The target was the RNase III domain of ribonuclease 3 1 from Nostoc sp.

Target sequence: MYKLLMFRDDKLLRRALTHRSYVNENPEEGEHNERLEFLGDAILNFLSGEYLYRSHPDRGEDELTRRRSALVDEKQLAKFAIEVGLDFKMRLGKGAIRDGGYQNPNLLSSTFEAVIGAYYLDNN

Starting antibody Fv, with the heavy chain (HC) and light chain (LC) each numbered sequentially: VH: QVQLVQSGAEVKKPGASVKVSCKASGYTFTNHDMHWVRQAPGQGLEWMGRIIPAGGLTKYAPRLQDRVTMTRDTSTSTVYMELSSLRSEDTAVYYCARLPHPGEGEDDYWGQGTTVTVSS VL: DVVMTQSPLSLPVTLGQPASISCKSSQSLVNLNGINGLNWFQQRPGQSPRRLIYEASNRDSGVPDRFSGSGSGTDFTLKISRVEAEDVGVYYCMQNLQAPLTFGQGTRLEIK

Here is the predicted structure of the unmutated complex.
């Protein structure tokens, strides 16, 4: 099991895996993952920026920005989501499933960001 | 009607590669994963990997990841599985299968199987 | 990898009698929703596999009600209440909780 999925608070991991479509169909579920996605996006941009800054001291800001954008773009994050198996764990509503939600790079990348946000909170 | 139609039988020598096709019809190709599962003669089923046709993303079984490549052509609704550096142990029937994720209430669908024989 | 272990591997059964197949996983198959990622497949002679049971106990479309699945966590059972001639084949459990997806060794059911 990937460390990214090893949580002390399982409720936090569950929330990170819960898409808005699931909550729309299950109102008692509580919060979907969009606030965690927001946090995870910020964390990924910080960590990738820090990495690039330290690893490429001879590159200008425009080059670093292009490299950072490539590291955290939707396609790359969807690839990471598949690597850790998030498509097998996402909680989607029936409509989203019918529309190919498990195959949607947008949902995959958003879920990866949400798990990053949740992992951060679980570990501070 | 969902149908998965695979390419015909192949005979290969050790060290060669084989590429098996699986043409899908009767459903929205990009809304479902495609899996490859093989079965050696008289043996059980072995999962080889999965491709997501919408973006072409793949996940392979660790035992095979250095030798297997899965691709797709969305214009023909066809997936491909290529296995390189063939060994006699790769002799098997190879299936493509549309297998649901947990939470998808749909049935599974399998191709008819493609026999690949690796012999010296 | 999650190891799936079936027993028995060979199951001769008298026509009309019940049959039972055990599947054990090396780790719990329960997801965060309390759902077991455990499936049962049937492969008739000369045919492709087909799924009979998903989520440990739900029958797929067109699967006769003489097939039932039970169990949770690491221990699962497929039962056939009355074996018919068309039930001859090999039965596999498979977990889809995580990749790689893994199958049991198979149980060959035959009429004795």
């Amino acid at each position: 099991m990937y460390k990214l999925l090893m949580f002390r608070d399982d409720k936090l991991l569950r929330r990170a895996l819960t898409h808005r479509s699931y909550v729309n169909e299950n109102p008692e579920e509580g919060e979907h993952n969009e606030r965690l996605e927001f946090l995870g996006d910020a964390i990924l941009n910080f960590l990738s920026g820090e990495y690039l800054y330290r690893s490429h001291p001879d590159r200008g800001e425009d080059e670093l920005t292009r490299r950072r954008s490539a590291l955290v773009d939707e396609k790359q994050l969807a690839k990471f989501a598949i690597e850790v198996g998030l498509d097998f764990k996402m909680r989607l509503g029936k409509g989203a499933i019918r529309d190919g939600g498990y195959q949607n790079p947008n949902l995959l990348s958003s879920t990866f960001e949400a798990v990053i946000g949740a992992y951060y909170l679980d570990n501070n | 009607q969902v149908q998965l139609v695979q390419s015909g039988a192949e005979v290969k020598k050790p060290g060669a590669s084989v590429k098996v096709s699986c043409k899908a019809s009767g459903y929205t190709f990009t809304n479902h994963d495609m899996h490859w599962v093989r079965q050696a003669p008289g043996q059980g089923l072995e999962w080889m990997g999965r491709i997501i046709p919408a973006g072409g993303l793949t996940k392979y079984a660790p035992r095979l990841q250095d030798r297997v490549t899965m691709t797709r052509d969305t214009s023909t609704s066809t997936v491909y599985m290529e296995l390189s550096s063939l060994r006699s142990e790769d002799t098997a029937v190879y299936y493509c299968a549309r297998l649901p994720h947990p939470g998808e209430g749909e049935d599974d669908y399998w191709g008819q199987g493609t026999t690949v024989t690796v012999s010296s | 990898d999650v190891v799936m272990t079936q027993s028995p591997l060979s199951l001769p059964v008298t026509l009309g009698q019940p049959a039972s197949i055990s599947c054990k996983s090396s780790q719990s198959l329960v997801n965060l929703n309390g759902i077991n990622g455990l499936n049962w497949f049937q492969q008739r002679p000369g045919q492709s596999p087909r799924r009979l049971i998903y989520e440990a106990s739900n029958r797929d479309s067109g699967v006769p009600d003489r097939f039932s699945g039970s169990g949770s966590g690491t221990d699962f059972t497929l039962k056939i209440s009355r074996v018919e001639a068309e039930d001859v084949g090999v039965y596999y459990c498979m977990q889809n909780l995580q990749a790689p997806l893994t199958f049991g060794q198979g149980t060959r059911l035959e009429i004795k």

All structures here were computed, so every effect on binding is a prediction and not a measurement.

## Mutant 1: HC D108P

HC D108P ranked better than the starting design. Neither aspartate nor proline kept a steady contact with the target at this CDR-H3 position, and elsewhere HC K59 lost its salt bridge to target E83. The contacts therefore did not explain the gain, although proline restricts the backbone and may have steadied the loop. This mutant became the reference, the design on which subsequent mutations were made and judged.

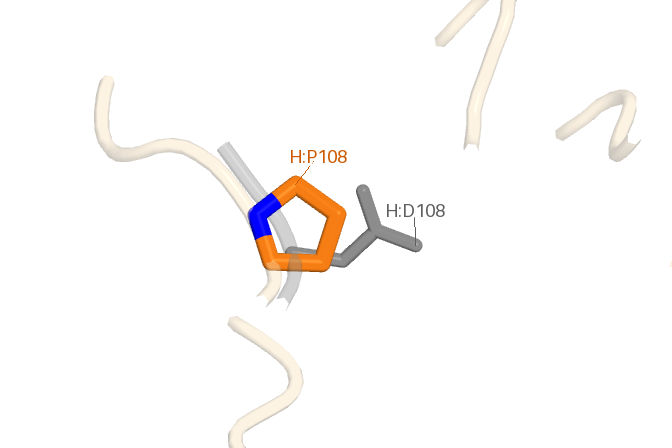
HC D108P is shown with the old side chain in gray and the new one in orange, with no target residue (blue in these close-ups) near enough to draw. In every panel, a dashed line is a polar contact in that particular model; some don't hold up in repeat predictions, and the text doesn't count them.

## Mutant 2: LC L97Q

LC L97Q was predicted to be harmless but no help. The leucine, in CDR-L3, only grazed target F88, and the polar glutamine did the same. So marginal a contact probably offered little to lose or gain, and the reference kept its leucine.

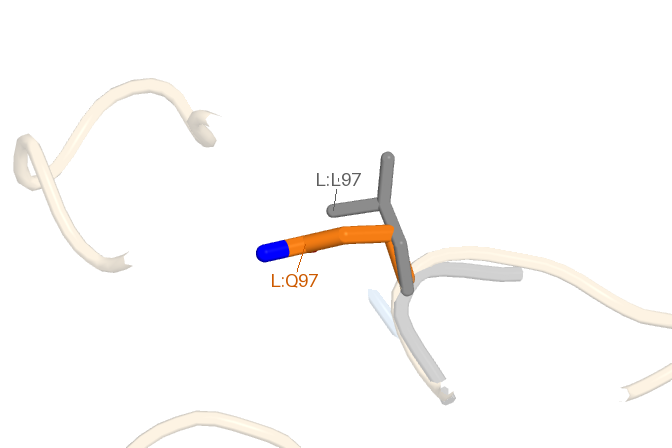
LC L97Q is shown with no target residue close enough to appear.

## Mutant 3: HC H101K

With HC H101K, the design ranked far better. In the reference, this CDR-H3 histidine lay against target F88 and Y102. Lysine kept both contacts, and also packed against target D87 and formed a salt bridge with it.

Lysine appeared to suit a patch where an acid sits beside aromatic rings. Its long methylene chain can lie along the rings while its amine reaches the carboxylate, whereas histidine is shorter and mostly uncharged at neutral pH. The mutation was carried forward, making HC H101K+D108P the reference.

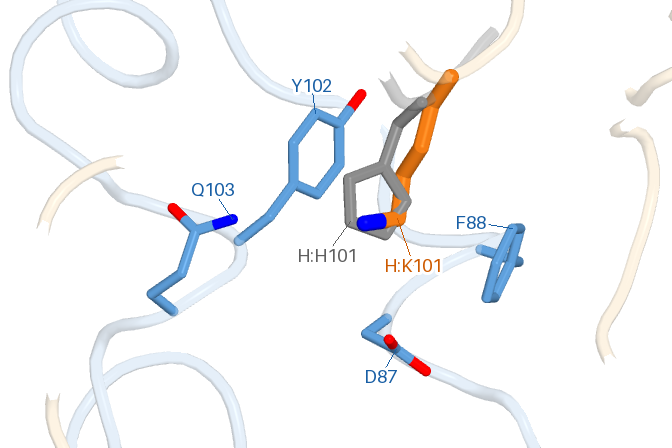
HC H101K is shown with target D87, F88, Y102 and Q103.

## Mutant 4: HC P102M

HC P102M left the ranking essentially unchanged. The CDR-H3 proline had no lasting target contact in the reference, and methionine only brushed target Y102. Elsewhere, packing was lost between LC L32 and target L17, and between LC N33 and target Y22. These shifts were either minor or offset one another, and the mutation was not kept.

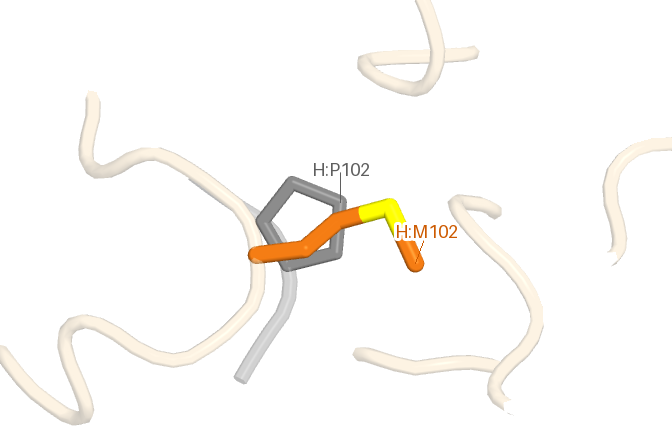
The close-up of HC P102M has no target residue within drawing range.

## Mutant 5: HC K101I

HC K101I was predicted to be very harmful. Lysine had paired with target D87 while resting against F88 and Y102. With isoleucine, the complex could not be modeled with confidence, so no new contacts could be read. The shorter, branched side chain carries no charge, which made loss of the salt bridge a plausible cause. Lysine stayed in the reference.

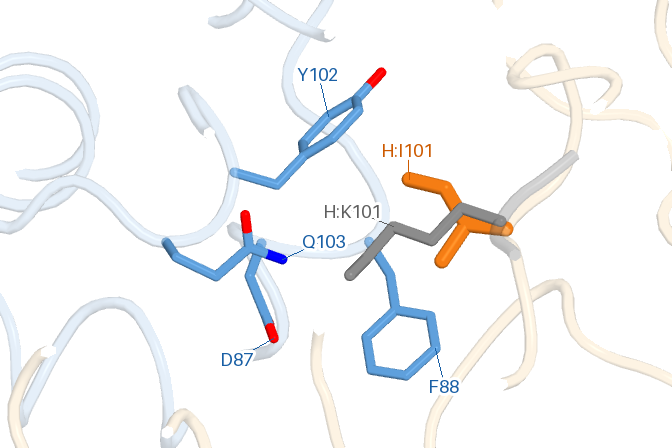
HC K101I appears alongside target D87, F88, Y102 and Q103.

## Mutant 6: HC N31F

The HC N31F mutant ranked about level with the reference. In CDR-H1, asparagine had hydrogen-bonded to the backbone of target R98 and rested against target D99 and G100. Phenylalanine preserved the packing but could not make the hydrogen bond, and LC N33 also lost its contact with target Y22. The bond may have been worth little, or the larger ring may have made up for it. Asparagine was retained.

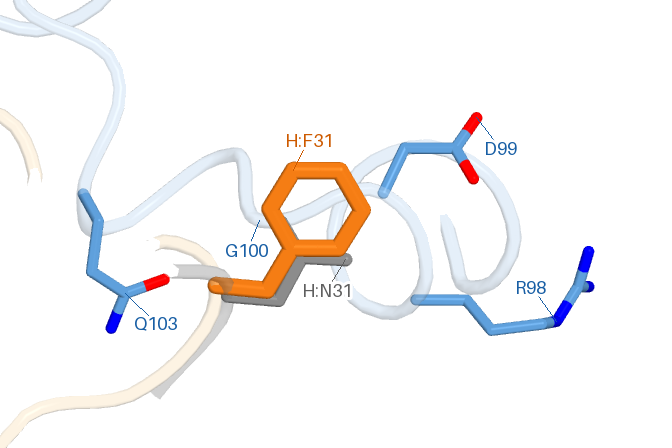
HC N31F is drawn with target R98, D99, G100 and Q103.

## Mutant 7: LC L32Y

LC L32Y made no appreciable difference to the ranking. Leucine at this CDR-L1 position touched target L17, while tyrosine spread across target L13, L17, K89 and R91. The broader footprint brought no predicted benefit, perhaps because the extra packing came at the cost of shielding charged side chains from water. The reference was unchanged.

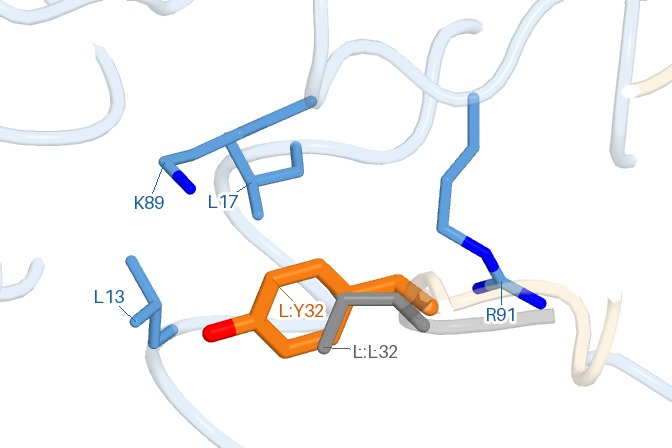
LC L32Y is shown with target L13, L17, K89 and R91.

## Mutant 8: HC G56A

HC G56A was predicted to be helpful. Neither residue at this CDR-H2 position made a persistent target contact, and HC N31 lost its hydrogen bond to the backbone of target R98, so the contacts gave no reason for the improvement. Alanine is less flexible than glycine and might have helped hold the loop that presents HC I52 and L57 to the target. The reference became HC G56A+H101K+D108P.

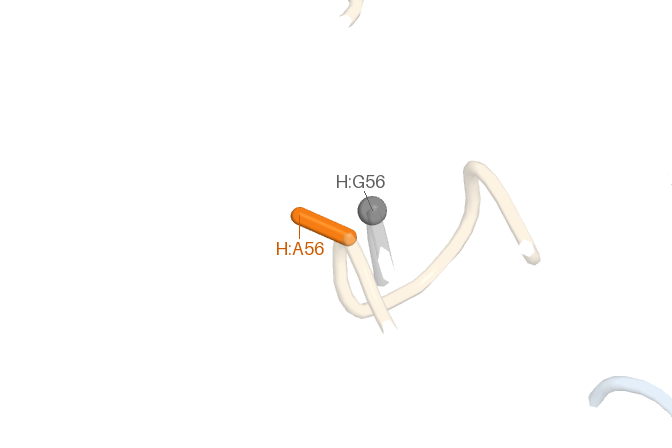
HC G56A is shown without target residues, as none lay near enough.

## Mutant 9: LC L97W

LC L97W ranked about the same as the new reference. Despite its large indole ring, tryptophan only skimmed target F88, as leucine had. Extra bulk did not turn this glancing contact into real packing, and the mutation was left out.

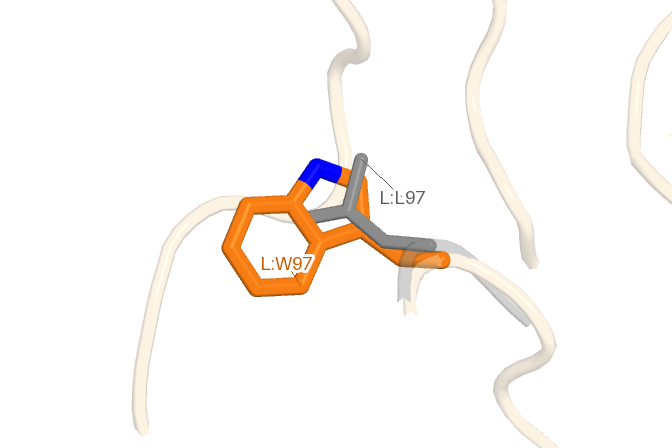
LC L97W is pictured with no target residue in drawing range.

## Mutant 10: HC K101F

HC K101F ranked far worse. Phenylalanine still packed against target D87, F88 and Y102, but the salt bridge to D87 was gone, and HC I52 lost its contact with target I82.

Because position 101 kept the same packing partners, the result suggested that covering this patch was not enough and that the positive charge mattered. A nonpolar ring beside a carboxylate can displace water without supplying a partner for the charge. The lost CDR-H2 contact may have added to the penalty. The reference kept lysine.

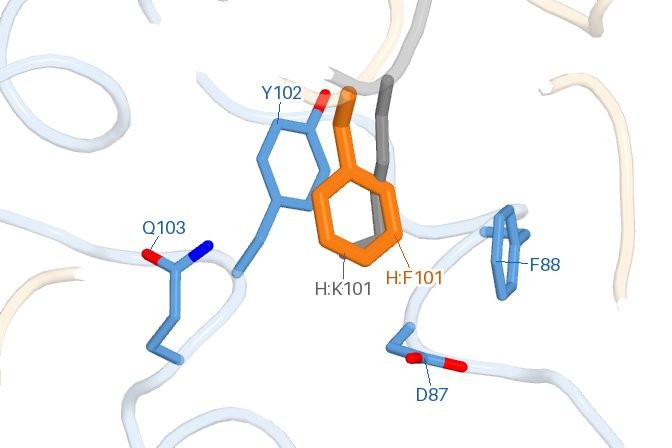
Target D87, F88, Y102 and Q103 are drawn with HC K101F.

## Mutant 11: HC L57V

HC L57V was predicted to be harmful. This CDR-H2 leucine lay across A78, K79 and I82 on a target helix, whereas valine reached only I82. HC K59 also lost its hydrogen bond to the backbone of target E83, and new packing between LC N33 and target R91 did not compensate. Valine is a carbon shorter and branches closer to the backbone, so it probably lacked the reach to cover the helix face. Leucine was retained.

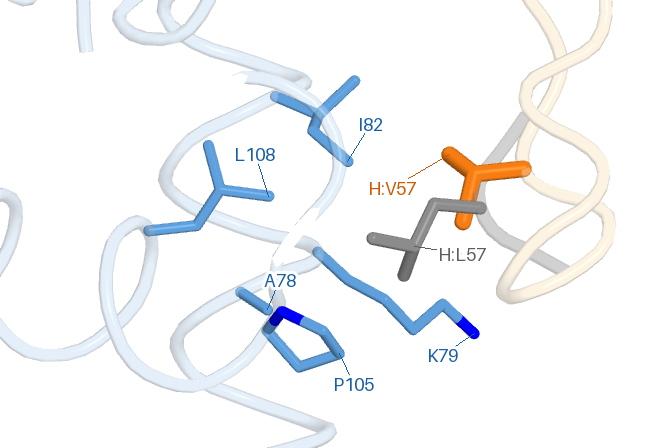
HC L57V is shown with target A78, K79, I82, P105 and L108.

## Mutant 12: LC L97F

The prediction for LC L97F was neutral. Phenylalanine can stack with another aromatic ring, but here it remained at the fringe of target F88, just like leucine. The mutation was not carried forward.

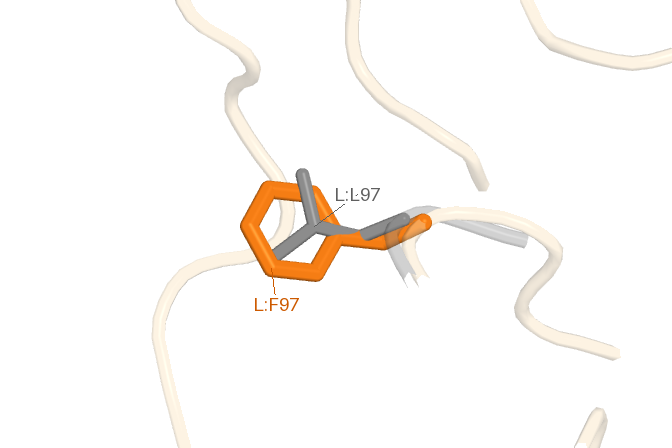
LC L97F appears with no target residue near enough to include.

## Mutant 13: LC L97V

LC L97V was predicted to be harmless, with no gain over the reference. Valine kept leucine's faint contact with target F88, and LC L32 picked up packing against target K89. With glutamine, tryptophan, phenylalanine and valine all ranking like leucine, this position seemed largely indifferent to size and polarity. The reference stood.

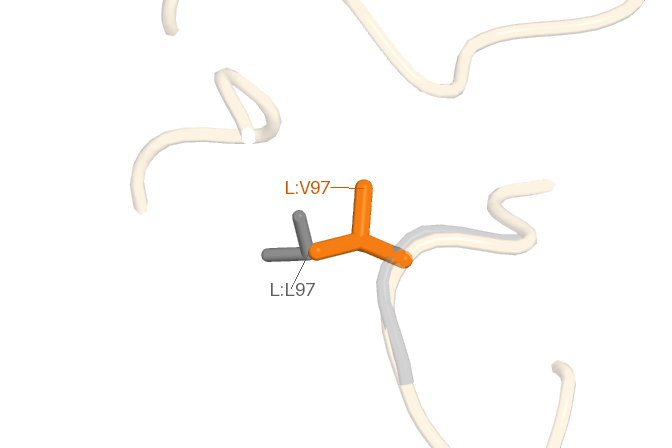
The view of LC L97V has no target residue close enough to draw.

## Mutant 14: HC T30M

HC T30M ranked on a par with the reference. Threonine in CDR-H1 made only slight contact with target Q103, and the longer methionine did no more. The position probably lay too near the rim of the interface for the exchange to matter, and threonine stayed.

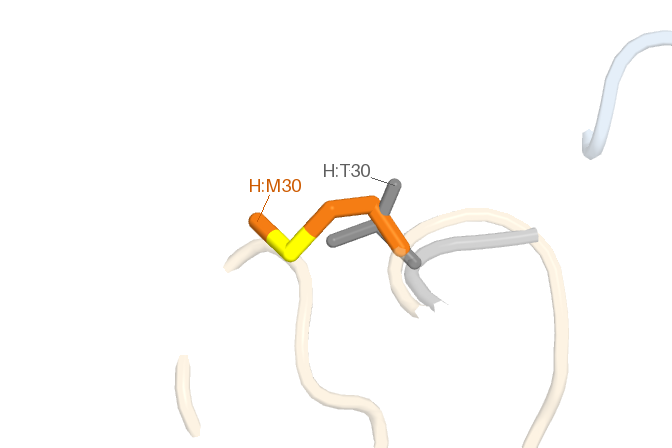
HC T30M is shown with no target residue within drawing distance.

## Mutant 15: HC K101A

With HC K101A, the design ranked far worse. No reliable placement on the target emerged, leaving alanine's contacts unknown. A methyl group cannot form lysine's salt bridge with target D87 and would be unlikely to replace its packing against F88 and Y102, which could account for the large drop. The mutation was not kept.

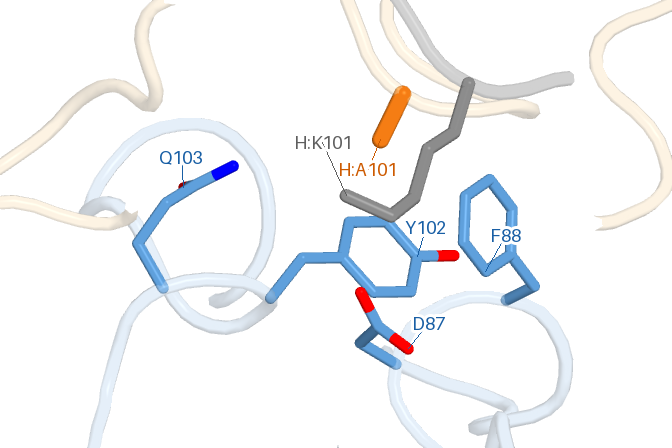
HC K101A is pictured with target D87, F88, Y102 and Q103.

## The final design and the target's preferences

The best design overall was HC G56A+H101K+D108P. It ranked far better than the start, and its interface was predicted with confidence.

Final sequence: VH: QVQLVQSGAEVKKPGASVKVSCKASGYTFTNHDMHWVRQAPGQGLEWMGRIIPAGALTKYAPRLQDRVTMTRDTSTSTVYMELSSLRSEDTAVYYCARLPKPGEGEDPYWGQGTTVTVSS VL: DVVMTQSPLSLPVTLGQPASISCKSSQSLVNLNGINGLNWFQQRPGQSPRRLIYEASNRDSGVPDRFSGSGSGTDFTLKISRVEAEDVGVYYCMQNLQAPLTFGQGTRLEIK

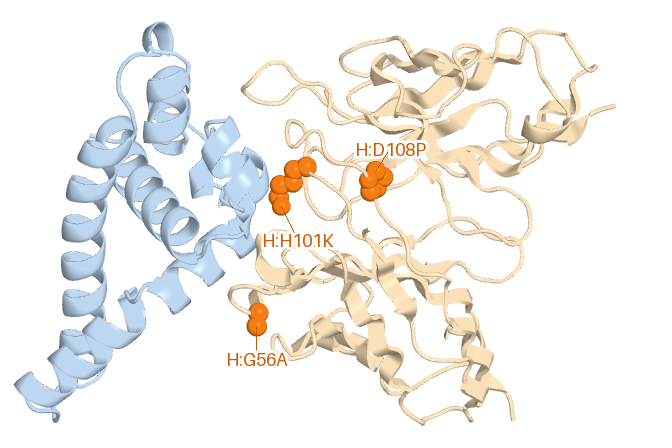
The whole final complex is shown with the target in pale blue, the binder in pale orange and the side chains that differ from the start as orange spheres.

Above all, the predictions favored a long, positively charged side chain at HC 101, where lysine paired with target D87 and lay against F88 and Y102. They also favored the hydrophobic reach of leucine at HC 57, across target A78, K79 and I82. Alanine at HC 56 and proline at HC 108 were each predicted to help without steady target contact, possibly by restraining their loops.

Other contacts supported the final model but were never tested by mutation. HC R50 also formed a salt bridge with target D87, while HC D33 hydrogen-bonded to target Q103 despite sitting near the like charge of D87. HC K59 bonded to the backbone of target E83, and LC N33 to target R91. Packing came from HC I52 against target I82 and Q103, HC A54 against target P105, HC E104 against target I97 and Y102, and LC A99 and L101 against target F88.

Larger side chains at HC 30, 31 and 102 or LC 32 and 97 earned no predicted advantage. The predictions favored keeping the lysine and the leucine, and avoiding valine at HC 57 and, most strongly, a nonpolar residue at HC 101, whether small, branched or aromatic.